How does a small helical protein grip a surface that is part greasy, part polar? On this target, a VOC family protein from an unclassified Bradyrhizobium, the site joins a helix bearing charged and aliphatic side chains to neighboring strands and a glycine-rich loop. A binder has to cover the hydrocarbon without stranding the polar groups. All structures and binding effects here are computed estimates, which experiments would need to confirm.

The target's sequence is MFINIDHVVIYVGDQRAALDFYVGTLGFELRHCSTGGILYWGYHLSVGLPGSSTTLQLALRPPGDDRRNAPVMLICAELSQTYQALLARGVQFHNHLVGGIEFVSFFDPDGNEFYLSDNNRSWIDDNALMRLKKGIPDGP

The starting design, a 67-residue minibinder, is MSPERFRELRELARELGRLTAQAVKEGDYDAMFHLFGRFYSSIEGASEEDQAALEAEFNAFIERFLQ

Backbone model:
């Protein structure tokens, strides 16, 4: 029986620039760094979020590897506040329509996609996206 | 390599590892990557077995600090 997701590999083209984005812009914490050894491309770098043991391993993409990461859903406590803070830091958002529900997404510098959501994932209010984009808190 | 040279490189690896751990603590990622480079330069030309041993010494301080 599985007990956790240990990590997700995120392929990047420049590990130093990736740290600027994930730690500096997104607010992740550096969890591991070490040399990669003779047979590894780049360094071992992992970032994570406070209160979670799951990490993103920021791996240098090997030559000729064209596989794409699937989108990752990031959960925040205050969606509108987080959205506005990331906008102020230069993150560009895009809208996605999945099963009739709109999500906002953004890409890291290498085109890896992340969806942004909160703990209240129920869609029960048609104006929720408009309030998000205007920086207006949910309800009343 | 001679045992004496290996001991010198081991002490250097430990010193560079300590400095790297401090750079990580301070969030100085430019220094972190620079020190990685200095470490690799210091072991250039050593056998694969010796490089692996010296890498373990270098990484031990970083791993210990990040725990």
């Amino acid at each position: 029986m599985f007990i956790n997701i240990d990590h997700v590999v995120i392929y990047v083209g420049d590990q130093r620039a990736a740290l600027d984005f994930y730690v500096g812009t997104l607010g992740f914490e550096l969890r591991h760094c070490s040399t990669g050894g003779i047979l590894y491309w780049g360094y071992h770098l992992s970032v994570g979020l406070p209160g979670s043991s799951t990490t993103l391993q920021l791996a240098l993409r090997p030559p000729g590897d064209d596989r794409r990461n699937a989108p990752v859903m990031l959960i925040c406590a205050e969606l509108s506040q987080t959205y506005q803070a990331l906008l102020a830091r230069g993150v560009q958002f895009h809208n996605h329509l999945v099963g009739g529900i709109e999500f906002v997404s953004f890409f890291d510098p290498d085109g890896n996609e992340f969806y942004l959501s909160d703990n209240n994932r129920s869609w029960i209010d048609d104006n929720a996206l408009m309030r998000l984009k205007k920086g207006i808190p949910d309800g009343p | 390599m001679s045992p004496e040279r290996f001991r010198e490189l081991r002490e250097l690896a430990r010193e560079l590892g300590r400095l790297t751990a401090q750079a990580v603590k301070e969030g100085d990622y430019d220094a972190m990557f620079h020190l990685f480079g200095r470490f690799y330069s210091s072991i250039e030309g050593a056998s694969e077995e010796d490089q692996a041993a010296l890498e373990a010494e270098f990484n031990a301080f970083i791993e210990r600090f990040l725990q």

Every substitution is in the binder, and each mutant is built on and compared with the running best, initially the starting design.

Does D30N/E55P/L66R make the binder bind the target better? No, predicted binding is far worse. D30 in helix 2 forms a salt bridge with target R16, while in helix 3 E55 grazes the target's loop and L66 rests on target H32. The mutant has no reliable pose. Losing the charge pair or putting proline in a helix could each hurt, but their effects cannot be separated.

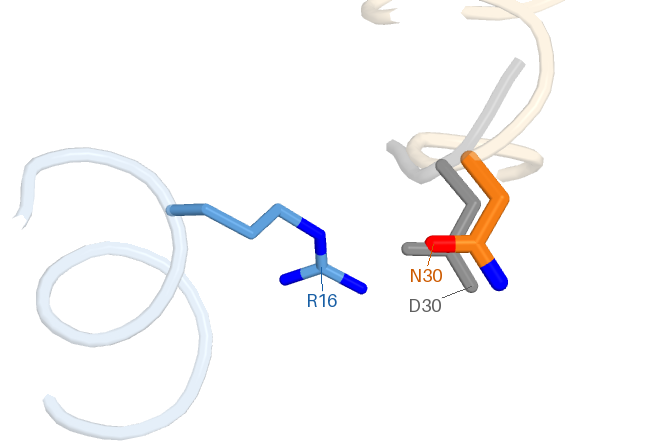
D30N near target R16, overlaid on the earlier pose, with the old side chain gray, the new one orange and target residues blue. These views use one predicted model apiece and draw its polar contacts as dashes; some don't hold up in repeat predictions, and the text doesn't count them.

Does binding get worse or better with E48Q/E63R/L66F? Worse, the prediction says. All lie in helix 3: E48 touches target I38, E63 has no lasting contact, and L66 meets target H32. The mutant's placement is uncertain, so contacts cannot say whether the shift toward positive charge or the bulkier ring is responsible.

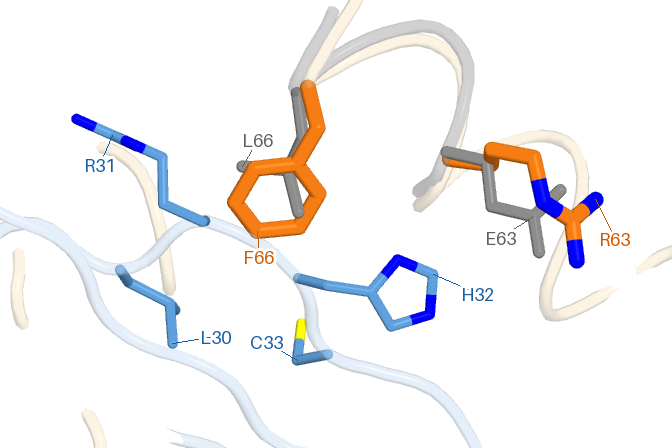
L66F and E63R with target L30, R31, H32 and C33.

Is predicted binding lower or higher after V24W? Much lower. V24 in helix 1 sits against target C33, and with tryptophan the model finds no convincing way to dock. The large indole probably overfills a space suited to valine.

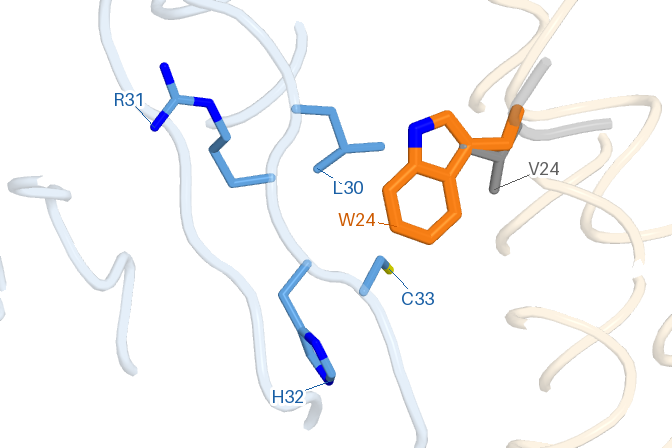
V24W with target L30, R31, H32 and C33.

Is F36W at least as good as the running best? No, it is predicted to fall far short. F36 in helix 2 lies against target C33, S34 and Y43. Tryptophan keeps the aromatic character but leaves the pose unresolved, suggesting that this spot has little room for a wider ring.

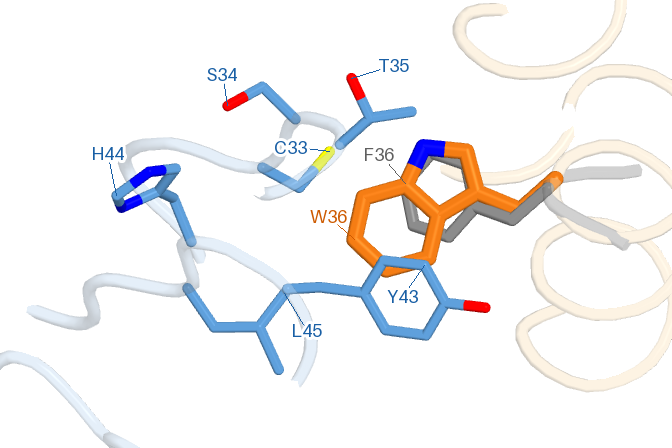
F36W overlaid on the earlier pose, near target C33, S34, T35 and Y43.

Does R5E/F33N/E48P improve binding? No, computed binding drops sharply, and no dependable pose emerges. R5 in helix 1 has no regular target partner, F33 in helix 2 covers target Q15, R16, L19 and Y43, and E48 touches target I38. Trading a broad ring for a small amide is a plausible cause, though the charge reversal and the proline may also matter.

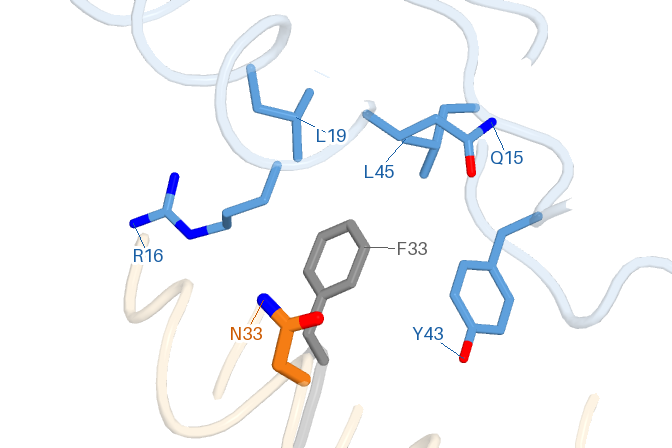
F33N overlaid on the earlier pose, near target Q15, R16, L19 and Y43.

Is binding worse or better with I62L? Most likely better, going by the prediction. Both side chains touch target C33 from helix 3, but leucine branches farther from the backbone and favors helices more, which may let this helix settle differently. Binder E55 now lies against target T35 and hydrogen-bonds to it and to the backbone of target G37, while binder L66 leaves target H32. This mutant becomes the running best.

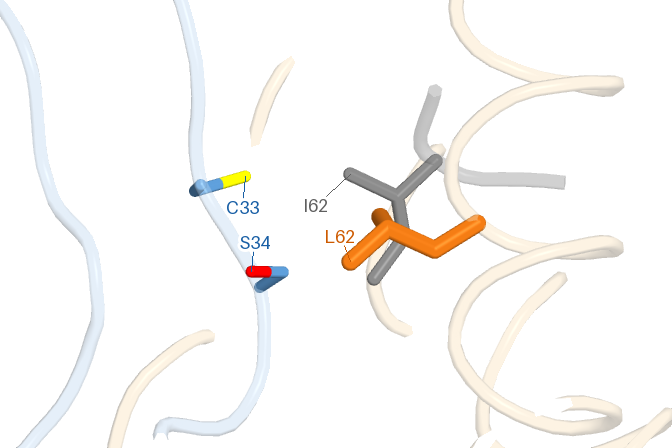
I62L with target C33 and S34.

After F36R, is predicted binding lower or higher? Far lower. In the running best, F36 spans target C33, S34, T35 and Y43. Arginine yields no trustworthy pose, presumably because a flexible, charged chain is a poor substitute for a flat ring among these uncharged residues.

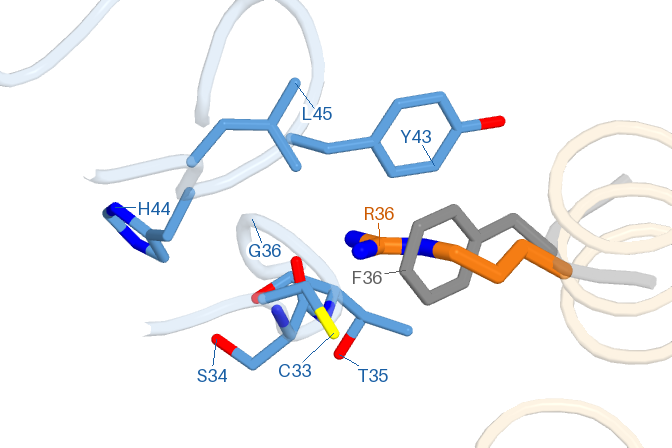
F36R overlaid on the earlier pose, near target C33, S34, T35 and Y43.

With the running best as the bar, does F33H clear it? No, it misses by a wide margin in the prediction. F33 contacts target Q15, R16, L19, Y43 and now L45, whereas the histidine mutant cannot be placed with confidence. A smaller, more polar ring probably covers the target's leucines poorly.

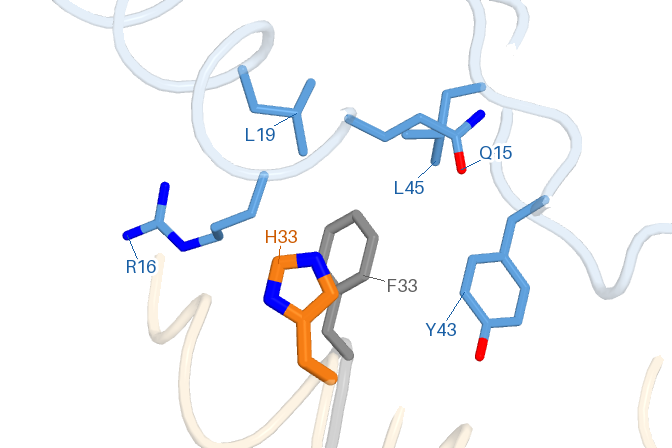
F33H overlaid on the earlier pose, near target Q15, R16, L19, Y43 and L45.

Does F36I make for better binding? No, it is predicted to bind far worse, with no settled pose. Isoleucine is hydrophobic, but shorter and branched next to the backbone, so it probably cannot reproduce the ring's spread from target C33 to Y43. Shape seems to matter here as well as greasiness.

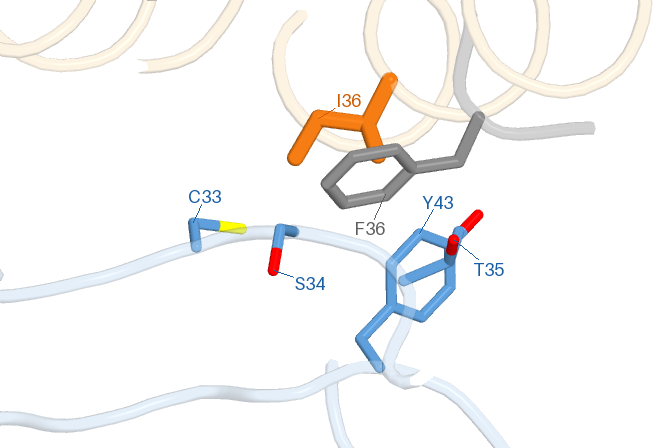
F36I with target C33, S34, T35 and Y43.

Does M32I leave binding worse or better? Much worse, according to the model. M32 in helix 2 leans on target C33, and the mutant has no clear docking arrangement. Methionine's slender chain may bend into a gap that stiff, branched isoleucine cannot fit.

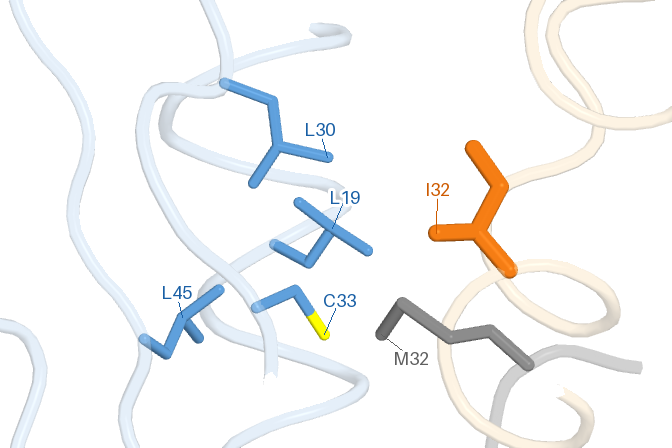
M32I with target L19, L30, C33 and L45.

Is computed binding lower or higher with E55K? Lower. The carboxylate of E55 can accept hydrogen bonds from target T35 and the backbone of target G37. Lysine's ammonium group can only donate them, which may be why the mutant's pose is uncertain.

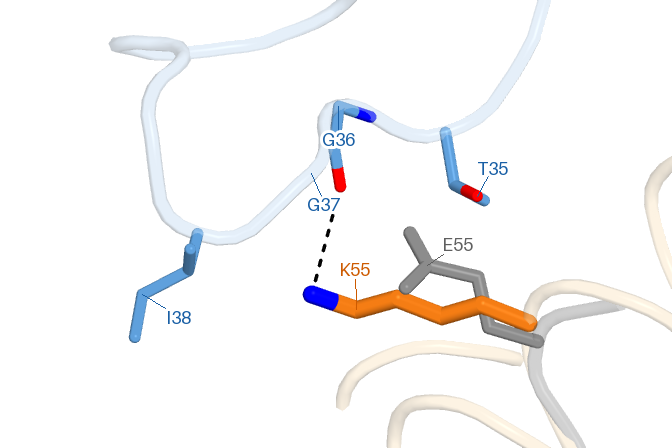
E55K with target T35, G36, G37 and I38.

Does F33Y/A52L/E55D at least match the running best? No, its predicted binding falls short. Y33 keeps target Q15, R16 and Y43 but loses target L19 and L45. In helix 3, L52 reaches target L39, where alanine had no steady partner. D55 keeps the hydrogen bond to target T35 and touches target I38, but gives up the bond to target G37. Tyrosine's hydroxyl may sit poorly near the leucines, although this mutant cannot assign blame.

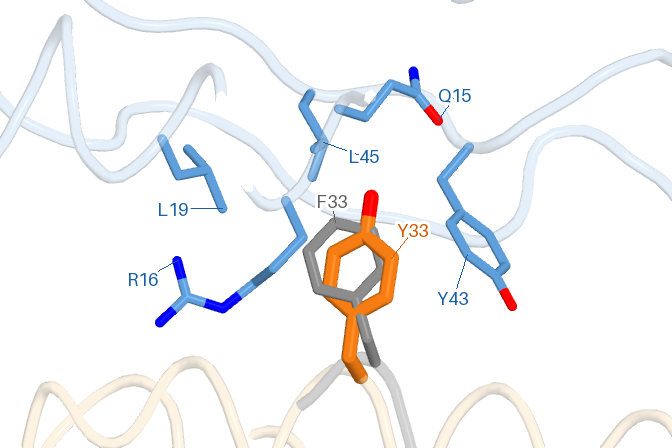
F33Y with target Q15, R16, L19, Y43 and L45.

Does F36L/F39M/A52K help the binder bind? No, it is expected to bind worse. L36 retains target C33, S34 and Y43 but loses target T35. M39 in helix 2 touches target T35 as phenylalanine did, and K52, like alanine, finds no steady partner. Binder Y40 also parts from target Y43, and binder N59 loses target S34 and its hydrogen bond to the backbone of target T35. Removing both rings may loosen the fit along the loop.

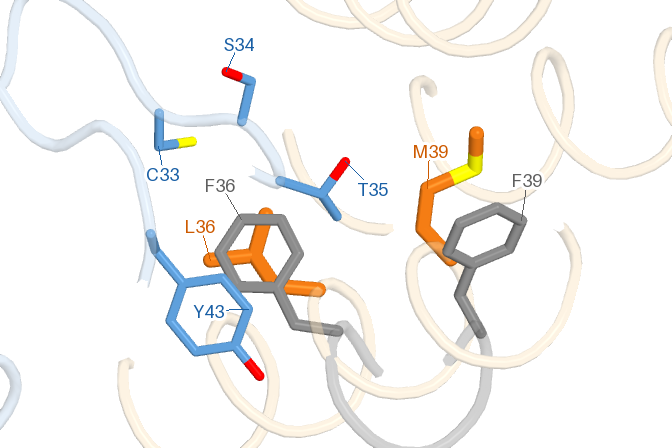
F36L and F39M with target C33, S34, T35 and Y43.

Is binding worse or better with E55D alone? Far better, by the prediction. Aspartate keeps the hydrogen bond to target T35 and, though it drops the one to the backbone of target G37, nestles against target T35, G37 and I38. The shorter acid may let the loop lie closer. Elsewhere, binder V24 regains target C33, while binder Y29 loses target R16 and binder F39 loses target T35. This is now the running best, and it suggests that the setback with F33Y/A52L/E55D came from the accompanying substitutions.

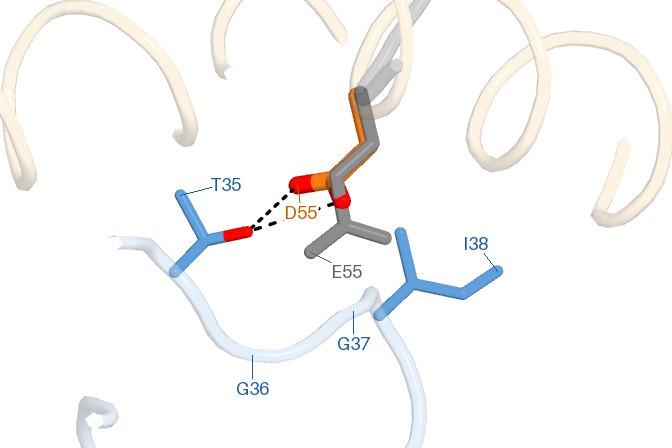
E55D with target T35, G36, G37 and I38.

Is predicted binding lower or higher after Y40Q? Neither; it is essentially the same. Y40 in helix 2 rests on target T35 and Y43, whereas glutamine hydrogen-bonds to target Y43. Binder F36 picks up target C33, but binder D55 loses its packing against the loop. Gains and losses appear to cancel, and the running best keeps tyrosine.

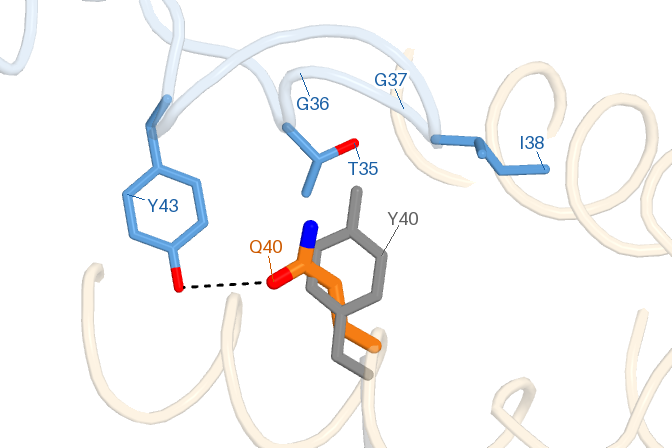
Y40Q with target T35, G37, I38 and Y43.

Does F36L/G37L/E48R measure up to the running best? No, it falls far below in predicted binding and has no credible pose. Beforehand, F36 contacts target S34, T35 and Y43, binder G37 in helix 2 only brushes target Y43, and E48 skims target I38 and L39. Losing the ring, crowding the glycine's position and reversing a charge could all contribute.

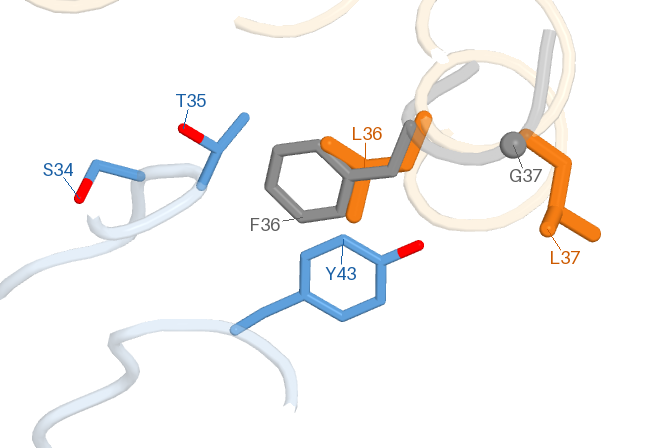
F36L and G37L overlaid on the earlier pose, near target S34, T35 and Y43.

Does H34N/Y40Q/E48V make the binder bind better? Yes, predicted binding goes up. In helix 2, N34 hydrogen-bonds to target R16, where histidine had no steady contact, and Q40 trades tyrosine's packing for a hydrogen bond to target Y43. V48 sets a hydrophobic side chain against target I38, which glutamate only skimmed. Binder D30 adds a backbone hydrogen bond with target R16 and binder F36 gains target C33, while binder V24, D55 and N59 each lose some packing. Since Y40Q alone was about neutral, the gain probably involves the other substitutions or the combination. All three enter the running best.

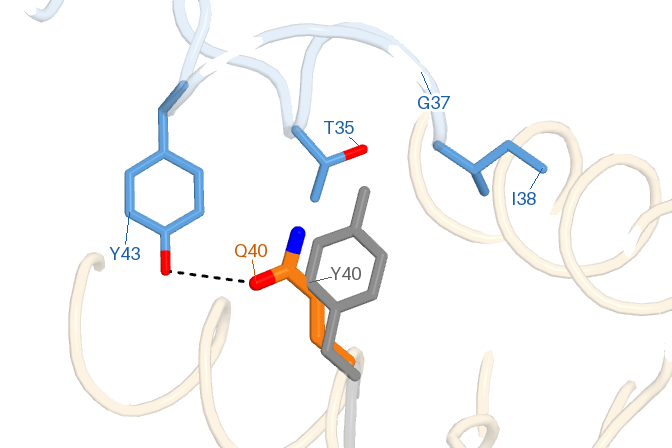
Y40Q with target T35, G37, I38 and Y43.

Does binding get worse or better with D55T? Far worse, the model indicates. D55 hydrogen-bonds to target T35 and fits against target G37 and I38, but threonine scarcely reaches the loop. Binder D30 also loses its backbone hydrogen bond with target R16. A short, branched alcohol apparently cannot stand in for the carboxylate.

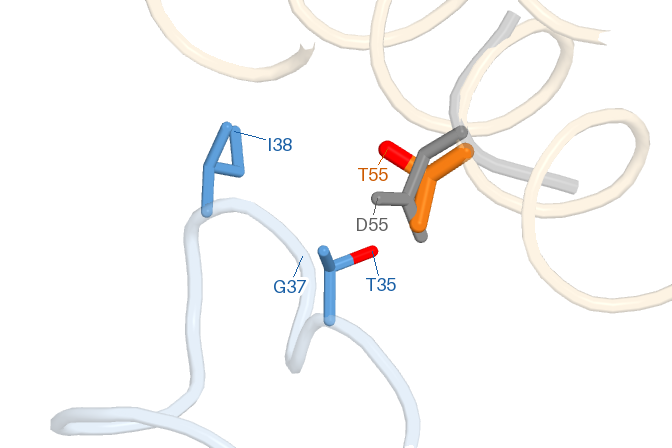
D55T with target T35, G37 and I38.

Is expected binding lower or higher after Y29L? Lower. Y29 in helix 2 stretches across target L19, V23 and L30, while leucine reaches only target L19. Binder N34 and the backbone of binder D30 also lose their hydrogen bonds with target R16. The long ring probably both covers the hydrophobic patch and steadies this end of the helix.

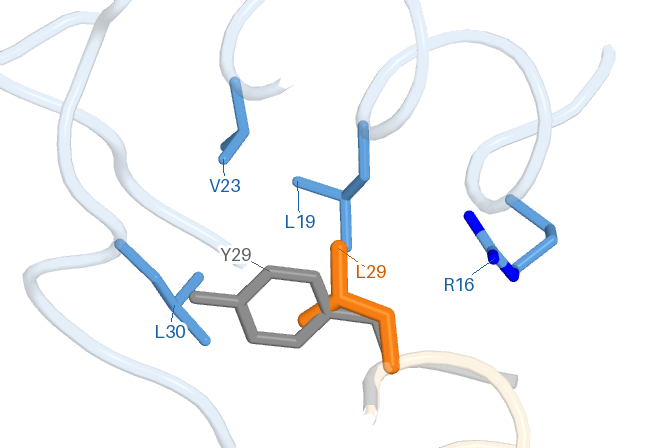
Y29L with target R16, L19, V23 and L30.

The best design overall carries H34N/Y40Q/E48V/E55D/I62L. It has a confidently modelled interface and is predicted to bind far better than the starting design.

Its sequence is MSPERFRELRELARELGRLTAQAVKEGDYDAMFNLFGRFQSSIEGASVEDQAALDAEFNAFLERFLQ

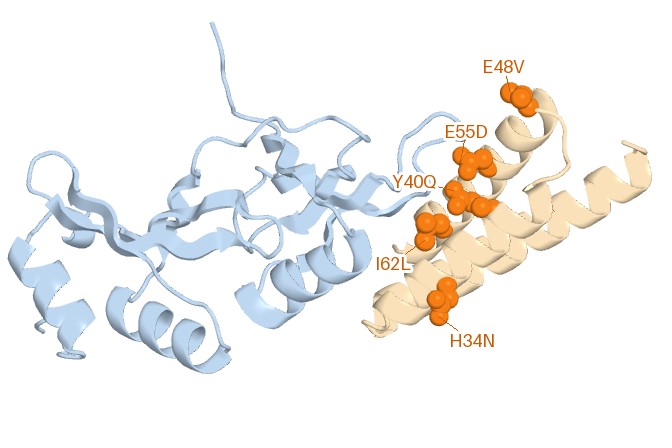
The final complex, with the target pale blue, the binder pale orange and side chains that differ from the start as orange spheres.

What does this target want from a binder? The predictions favor an aromatic face on helix 2: Y29 over target L19, V23 and L30, F33 between the target's helix and its Y43 and L45, and F36 along target C33 to T35 and Y43. Flexible M32 and, from helix 3, L62 suit target C33.

Around that core they favor well-placed polar groups. Binder D30 and N34 engage target R16, although D30 also lies near the like charge of target D20. At the target's loop, a short acid at binder position 55 gives the largest predicted gain, with binder N59 also hydrogen-bonding to target T35 and binder F58 packing against it. Binder V48 and Q51 cover target I38, and binder position 40 accepts either tyrosine or glutamine.

The predictions argue against replacing either phenylalanine at binder position 33 or 36, even with another ring, and against tryptophan at 24, leucine at 29, isoleucine at 32, and lysine or threonine at 55.